# Mutating a nanobody against an Actinomycetes carrier domain-containing protein

The target was a carrier domain-containing protein from Actinomycetes, possibly a single domain of it.

Target sequence: MTRETVILRLIYEAIDVVNEGLPPGATLEKAPELALFGAEGRLDSLGLVELLAETELRLQDEFSVSVSLVDDKALSQRNSPFRSVASLANYAAEVLGSELPGRGAGE

Starting nanobody, numbered sequentially along the chain: EVQLVESGGGLVQAGESLRLSCAASGSIPGFHLMGWYRQPPGKQREGVAAIFGSGRTYYAESVKGRFAISKANAKNTVYLQMNSLRPEDTAVYYCKVLFKLGAYWGQGTQVTVSS

Predicted complex (target, then binder):
């Protein structure tokens, strides 16, 4: 299973948890193109923080690293990496690459 | 099983303050985010403030500078200090704890701000 596939699965698991706290008409679909935050997004800033927190917890468990997805950029609407599930997955992959102990390019 | 008990709601005049409390009666396993949501009359529930186990805090734009979330580690309790209250802050306020396995909600406490 590729790292990208694993990250997407973890995001979908986080969505399941967040959905338990959302009203029936506001639940998130599990799709890479789903708009999360911003002009077309379904989440307010706190909803995004919750999704990111659940995703962080799962990434930490899965990869045995300490990662943080929630920062000042997460609350900014300009150039946010959290516009969609796909952009969140890409950002998560980026953060993981910087936090995993590297042995150089050999991975 | 976690039970969340909110307290501190009531009727106040605009410009006054209230402090809400949310006490968790069990262990909070696996996740360290607690927060407050509110549902104004006839509207969808919206997020107000959240606090991580680390102490990091986040606020909805509409309450920044007026509300403060905090926690008392020894009491398993989260507080929402609400200052400079406005009629539009009138809502049922819910405490929430978010876990890997799901979410737990309190029963809600009514806050009514009269003009």
């Amino acid at each position: 299973m590729t790292r990208e596939t694993v990250i997407l699965r973890l995001i979908y698991e986080a969505i399941d948890v967040v959905n338990e706290g959302l009203p029936p008409g506001a639940t998130l679909e599990k799709a890479p193109e789903l708009a999360l935050f911003g002009a077309e997004g379904r989440l307010d800033s706190l909803g995004l923080v919750e999704l990111l927190a659940e995703t962080e917890l799962r990434l930490q468990d899965e990869f045995s690293v300490s990662v943080s997805l929630v920062d000042d950029k997460a609350l900014s609407q300009r150039n946010s990496p959290f516009r969609s599930v796909a952009s969140l997955a890409n950002y998560a992959a980026e953060v993981l690459g910087s936090e995993l102990p590297g042995r150089g390019a050999g991975e | 099983e976690v039970q969340l008990v909110e307290s501190g709601g009531g009727l106040v005049q605009a410009g006054e303050s209230l402090r809400l409390s949310c006490a968790a009666s069990g262990s909070i396993p696996g996740f360290h985010l607690m927060g407050w949501y509110r549902q104004p009359p006839g509207k969808q529930r919206e997020g107000v403030a959240a606090i991580f186990g680390s102490g990091r805090t986040y606020y909805a734009e509409s309450v920044k500078g007026r509300f403060a979330i905090s926690k008392a580690n020894a009491k398993n309790t989260v507080y929402l200090q609400m200052n400079s209250l406005r009629p539009e802050d009138t809502a049922v306020y819910y405490c929430k704890v978010l876990f890997k396995l799901g979410a737990y909600w309190g029963q809600g406490t009514q806050v009514t701000v009269s003009s």

All structures and binding outcomes here were computed, with no affinity measurements to back them.

## The CDR2 face and the base of CDR3

Round 1 mutated binder Tyr58 to Leu, replacing a CDR2 ring that lay against target Val49, Val70 and Leu75. The variant was a poorer predicted binder than the starting design. It could not be placed reliably on the target, perhaps because leucine covered this hydrophobic patch less well than a broad ring.

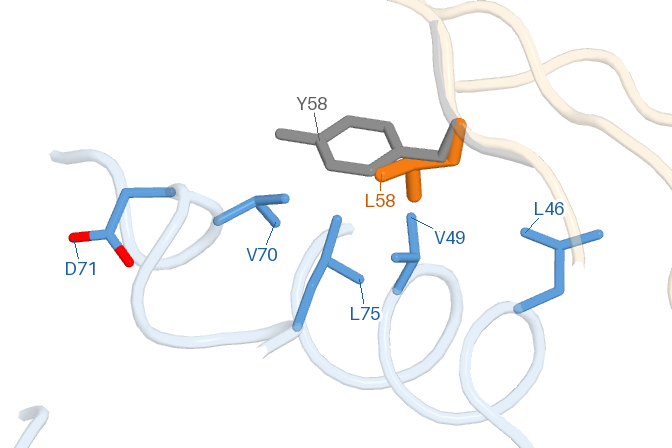
Tyr58 to Leu, overlaid on the earlier pose, with the old side chain gray, the new one orange, and target residues including Val49, Val70 and Leu75 blue. These views use one predicted model apiece and draw its polar contacts as dashes; a bond that most other predictions lack is treated as absent in the text.

Round 2 changed Leu98 to Phe and Phe99 to Met in CDR3, where the leucine rested on target Glu50 and the phenylalanine grazed target Glu54. The pair was predicted to be tolerated, without benefit, and was not kept. Phe98 still met target Glu50 and Met99 had no steady partner, leaving the interface much as before.

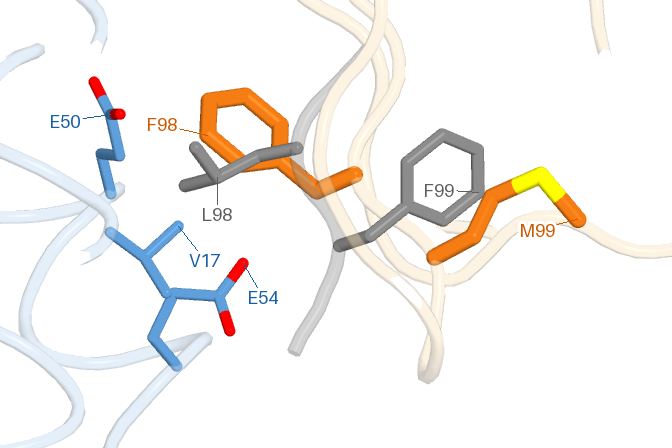
Leu98 to Phe and Phe99 to Met, with target Val17, Glu50 and Glu54.

In round 3, Phe52 to Tyr added a hydroxyl to a CDR2 ring that touched target Val49, Ala53 and Val70. This variant was more likely to bind, by the model, and became the best design so far. Tyr52 lay against target Ala53, Glu56 and Val70 and hydrogen-bonded to that glutamate. The new bond probably outweighed the contacts lost by binder Leu98 and Lys100.

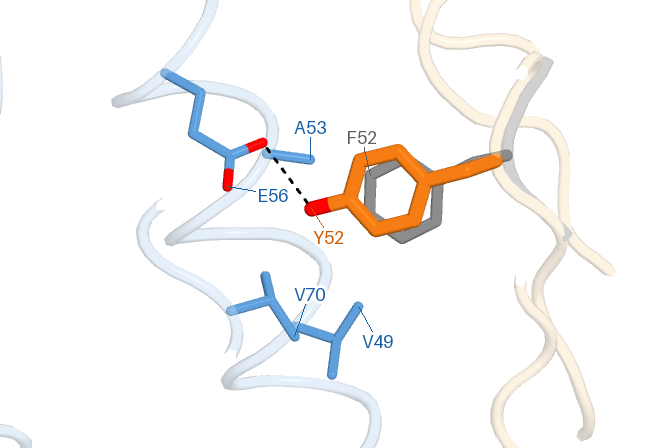
Phe52 to Tyr, with target Val49, Ala53, Glu56 and Val70.

Round 4 took Tyr52 to Trp, enlarging the ring that had just reached target Glu56. The mutation was predicted to be damaging, so tyrosine stayed. Trp52 retained only target Val70. Although binder Lys100 recovered its bonds to target Arg58 and Asp61, these apparently could not make up for the tyrosine's fit and hydrogen bond.

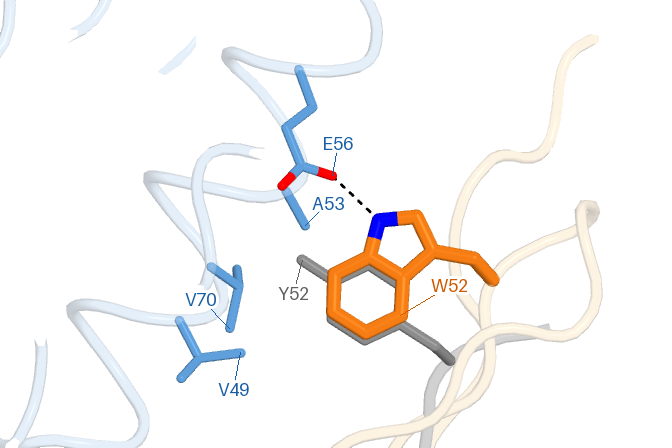
Tyr52 to Trp, with target Val49, Ala53, Glu56 and Val70.

Round 5 mutated Arg56 to Tyr in CDR2. The arginine had hydrogen-bonded to the backbone of target Val70 and formed a salt bridge with target Asp72. Predicted binding was about the same, and arginine was retained. Tyr56 made no lasting contact, which suggested that the arginine's bonds contributed little overall.

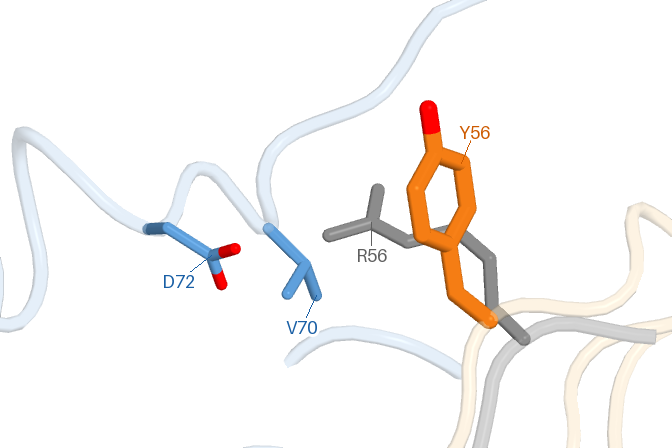
Arg56 to Tyr, with target Val70 and Asp72.

## Contacts along the target helix

Round 6 combined His32 to Phe in CDR1 with Lys96 to Ser in CDR3. The histidine had nestled against target Ala53, Glu56 and Leu57, hydrogen-bonding to the alanine's backbone and to the glutamate, while the lysine formed a salt bridge with target Glu50. The result was a far poorer predicted binder and was discarded. No dependable pose emerged. Losing either set of polar interactions could have been responsible.

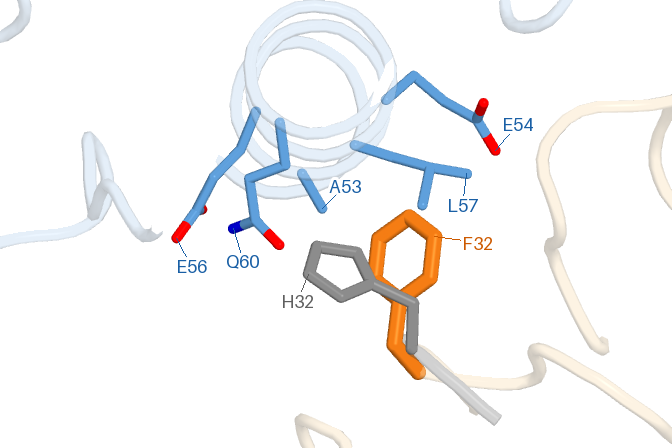
His32 to Phe, with target Ala53, Glu56, Leu57 and their neighbors.

Round 7 paired Tyr58 to Gln with Ala103 to Ile. The tyrosine had covered target Val49 and Val70, and the CDR3 alanine just reached target Val17. By the model, the variant was less likely to bind than the best design so far. Gln58 hydrogen-bonded to target Ser45 and touched target Leu46 and Val49, while Ile103 made only glancing contacts. Binder His32 and Arg56 lost their bonds to the target backbone. Removing the ring may have shifted the interface, though neither mutation was tested alone.

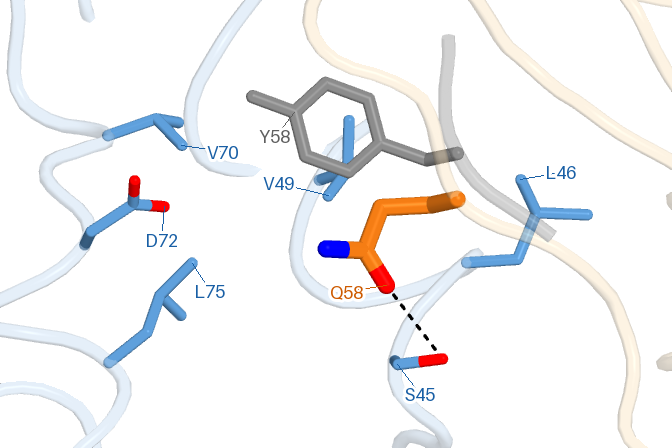
Tyr58 to Gln, with target Ser45, Leu46, Val49 and Val70.

Round 8 made three mutations: Tyr52 to Trp, Tyr58 to Arg and Lys96 to Leu. The old residues had supplied, respectively, the hydrogen bond to target Glu56, cover for target Val49 and Val70, and the salt bridge to target Glu50. The combination was predicted to be severely damaging and was dropped. It had no reliable pose, plausibly because several anchors were disturbed at once.

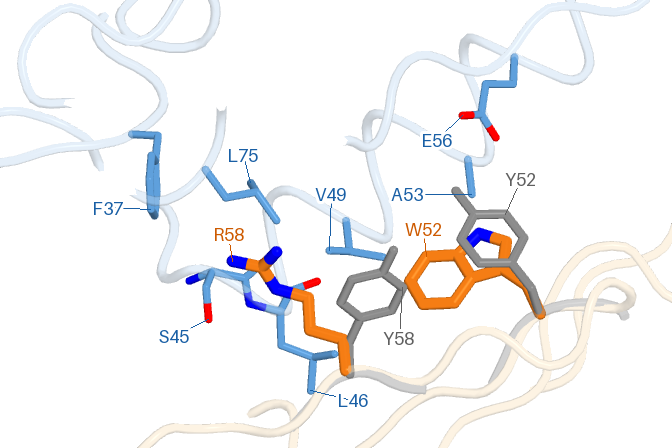
Tyr58 to Arg and Tyr52 to Trp, overlaid on the earlier pose, with target Val49, Ala53, Glu56 and Leu75.

Round 9 changed only His32 to Tyr, at the site facing target Ala53, Glu56 and Leu57. This gave a comparable predicted binder, and histidine stayed. Tyr32 leaned on target Ala53 and Leu57 and hydrogen-bonded to target Glu56 and Gln60. One polar ring seemed able to stand in for another.

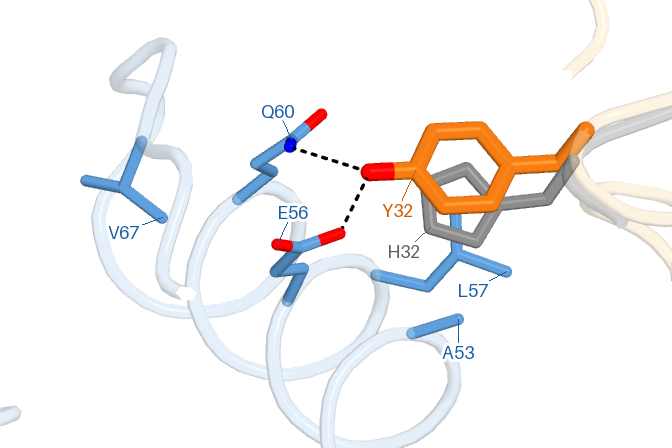
His32 to Tyr, with target Ala53, Glu56, Leu57 and Gln60.

In round 10, His32 to Met put a flexible chain in place of the ring bonded to target Ala53 and Glu56. The model made this variant far less likely to bind, and it was rejected. Its position on the target was uncertain. Set beside the tyrosine result, this suggested that the site needed a ring, a hydrogen-bonding group or both.

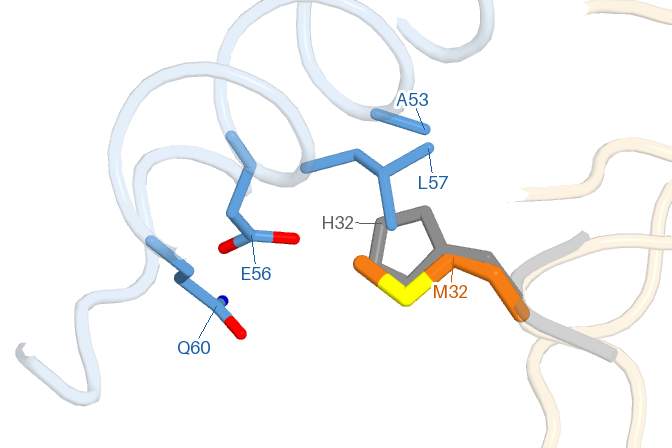
His32 to Met, with target Ala53, Glu56, Leu57 and Gln60.

## The edges of CDR2 and CDR3

Round 11 mutated Arg56 to Lys and Ala103 to Asn. The arginine had bonded to target Val70 and Asp72, and the alanine had brushed target Val17. Together the mutations were predicted to be advantageous, and both were carried forward. Lys56 had no steady contact at this stage, and Asn103 only skimmed target Val17 and Glu54, so the contacts did not explain the gain.

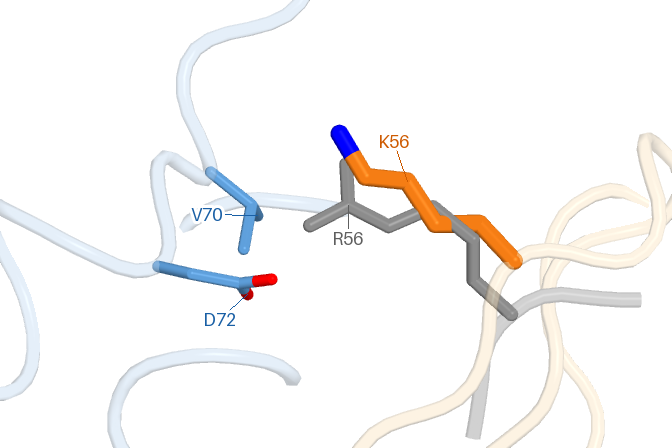
Arg56 to Lys, with target Val70 and Asp72.

Round 12 changed Ser54 to Tyr at a CDR2 position with no regular target partner. The variant was about as likely to bind, by the model, and was not adopted. Tyr54 only grazed target Ser68, while binder Arg45 gained a hydrogen bond to the backbone of target Gly21. The new ring probably buried too little surface to matter.

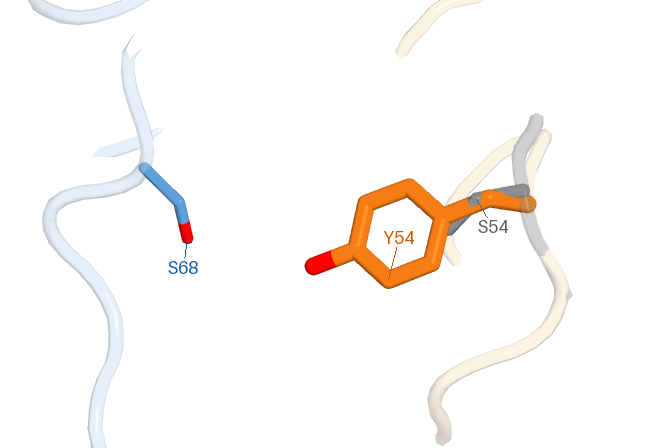
Ser54 to Tyr, with target Ser68.

Round 13 mutated Gly102 to Asn, at a CDR3 position that likewise lacked a steady contact. A better predicted binder resulted and became the best design so far. Asn102 did not engage the target either, but neighboring Leu101 now settled against target Leu57 and Asp61. Replacing flexible glycine may have favored a loop shape that presented this leucine.

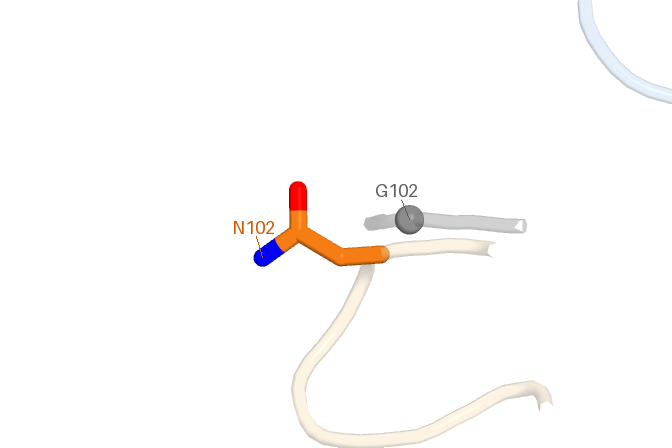
Gly102 to Asn, with no target residue near enough to draw.

## The central contacts and their neighbors

Round 14 combined Tyr59 to Phe, Lys96 to Leu and Leu98 to Tyr. Tyr59 had lightly touched target Ser45, Lys96 had paired with target Glu50, and Leu98 had sat against target Ala53, Glu54 and Leu57. The set was predicted to be highly damaging and was discarded. Phe59 stayed peripheral, and Leu96 could not form the salt bridge. Tyr98 met target Val17, Glu50 and Glu54, hydrogen-bonding to Glu50, while binder Asn103 lost a hydrogen bond it had by then formed with target Glu54. The missing charge and the bulkier residue 98 were both plausible causes.

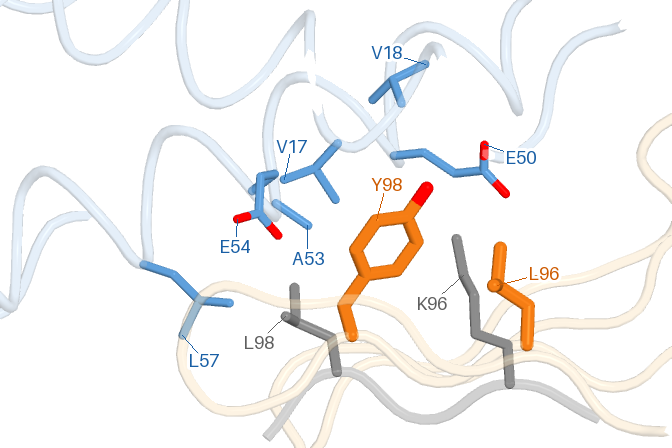
Leu98 to Tyr and Lys96 to Leu, with target Val17, Glu50, Ala53, Glu54 and Leu57.

Round 15 brought together Pro29 to Asp in CDR1, Ser54 to Tyr and Tyr58 to Phe. Of the old residues, only Tyr58 had steady contacts, covering target Val49, Val70 and Leu75 and hydrogen-bonding to target Asp72. The variant was more likely to bind, by the model, and all three mutations were kept. Phe58 held the hydrophobic patch without the hydrogen bond, Tyr54 brushed target Ser68 and Val70, and Asp29 found no partner. Binder Leu33 gained contact with target Val49, as did Lys56 with target Val70. Closer packing may have helped, but no single mutation could be credited.

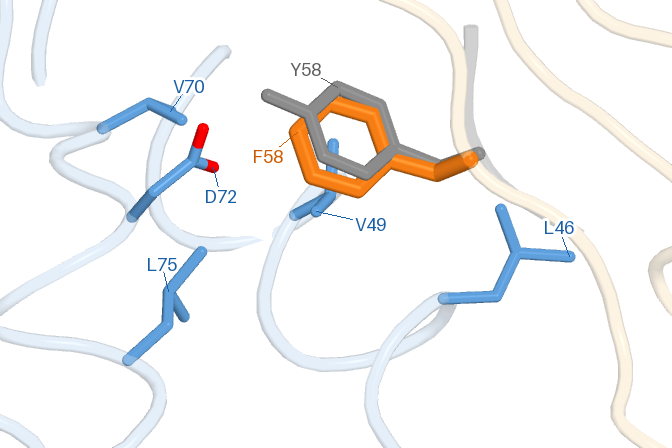
Tyr58 to Phe, with target Val49, Val70, Asp72 and Leu75.

Round 16 paired Tyr52 to Trp with Tyr59 to His. Tyr52 had engaged target Ala53, Glu56 and Val70, whereas Tyr59 scarcely reached target Ser45. This was a poorer predicted binder than the best design so far. Trp52 lay on target Val49 and Val70, and His59 had no stable contact. As in round 4, the lost hydrogen bond to target Glu56 was a likely cost.

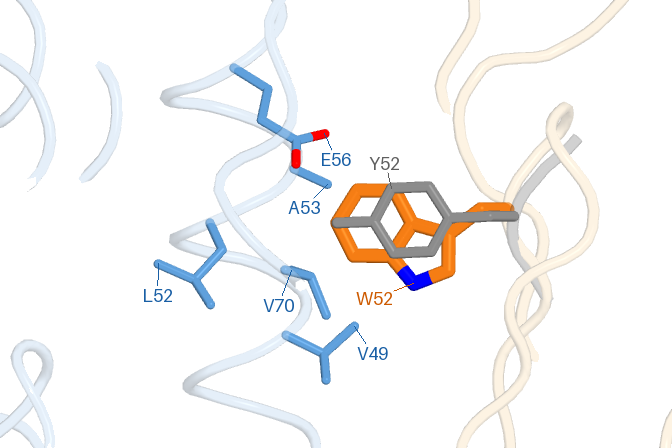
Tyr52 to Trp, with target Val49, Leu52, Ala53, Glu56 and Val70.

Round 17 changed His32 to Tyr, Tyr54 to Lys and Asn103 to Arg. His32 had held target Ala53, Glu56 and Leu57, Tyr54 had skimmed target Ser68 and Val70, and Asn103 had hydrogen-bonded to target Glu54. By the model, binding became far less likely, and none was kept. Tyr32 bonded to target Glu56 and Gln60, Lys54 had no steady partner, and Arg103 touched target Val17 and formed a salt bridge with target Glu54. Binder Tyr52 left target Ala53 and gained target Val49 and Ser68. These contacts did not explain so large a loss. Since Tyr32 alone had been tolerated earlier, suspicion fell on the other mutations or the combination.

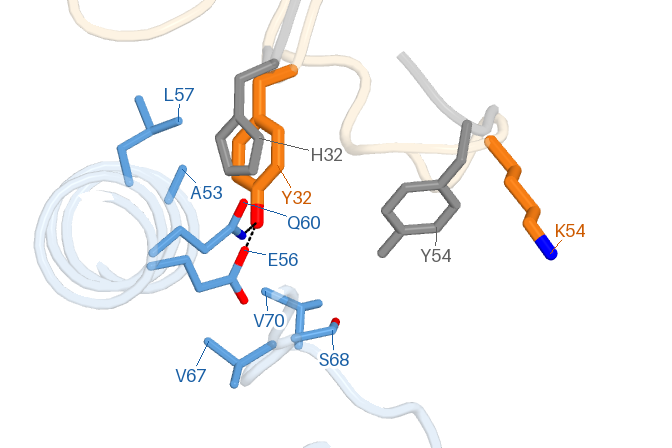
His32 to Tyr and Tyr54 to Lys, with target Ala53, Glu56, Gln60, Ser68 and Val70.

## Loop positions in CDR2 and CDR3

Round 18 mutated Thr57 to Ala, trimming a CDR2 residue with no consistent target contact. The mutation was predicted to be tolerated but brought no gain and was left out. Ala57 also made no steady contact, which probably accounted for the lack of effect.

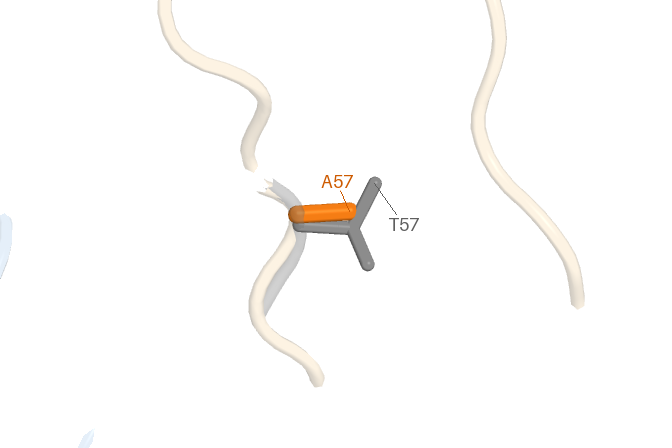
Thr57 to Ala, with no target residue near enough to draw.

In round 19, Lys100 to Arg replaced a CDR3 side chain that just reached target Leu57. Predicted binding was essentially unchanged, and lysine stayed. Arg100 kept the same charge and the same faint contact, so the target presumably met much the same surface.

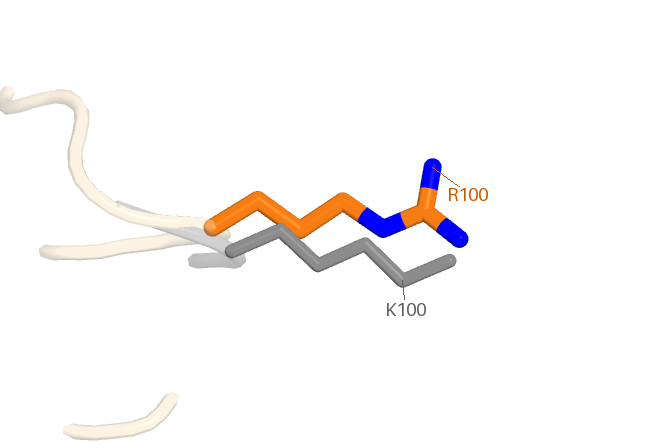
Lys100 to Arg, with target Leu57.

## The interface as a whole

The best design overall came from round 15 and was a far better predicted binder than the start, with a confidently modelled interface. It carried Pro29 to Asp, Phe52 to Tyr, Ser54 to Tyr, Arg56 to Lys, Tyr58 to Phe, Gly102 to Asn and Ala103 to Asn.

Final sequence: EVQLVESGGGLVQAGESLRLSCAASGSIDGFHLMGWYRQPPGKQREGVAAIYGYGKTFYAESVKGRFAISKANAKNTVYLQMNSLRPEDTAVYYCKVLFKLNNYWGQGTQVTVSS

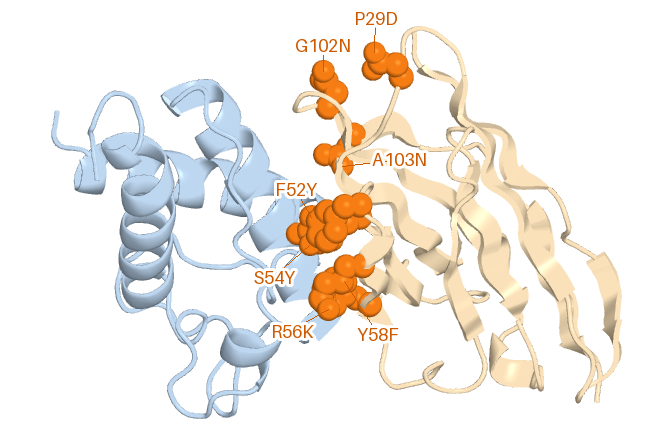
The whole final complex, with the target pale blue, the binder pale orange and the side chains that differ from the start as orange spheres.

The predictions favored hydrogen-bonding rings beside target Ala53 and Glu56: histidine or tyrosine at binder position 32, and tyrosine at 52. Over target Val49, Val70 and Leu75, they favored phenylalanine or tyrosine at binder position 58. In CDR3, Leu98 and Leu101 supplied nonpolar contact around target Leu57, apparently helped by asparagine rather than glycine at binder position 102.

Around these, binder Leu33 covered target Val49 and Ala53, while binder Tyr37, Lys56 and Asn103 offered polar partners to target Glu50, Asp72 and Glu54, respectively. The single mutations tried at binder positions 54, 56, 57 and 100 made little predicted difference.

In the binder, the predictions argued against methionine at 32, tryptophan at 52 and leucine at 58. They also favored keeping Lys96, since every variant lacking it was a far poorer predicted binder, although it was never mutated alone and was not among the final design's main contacts.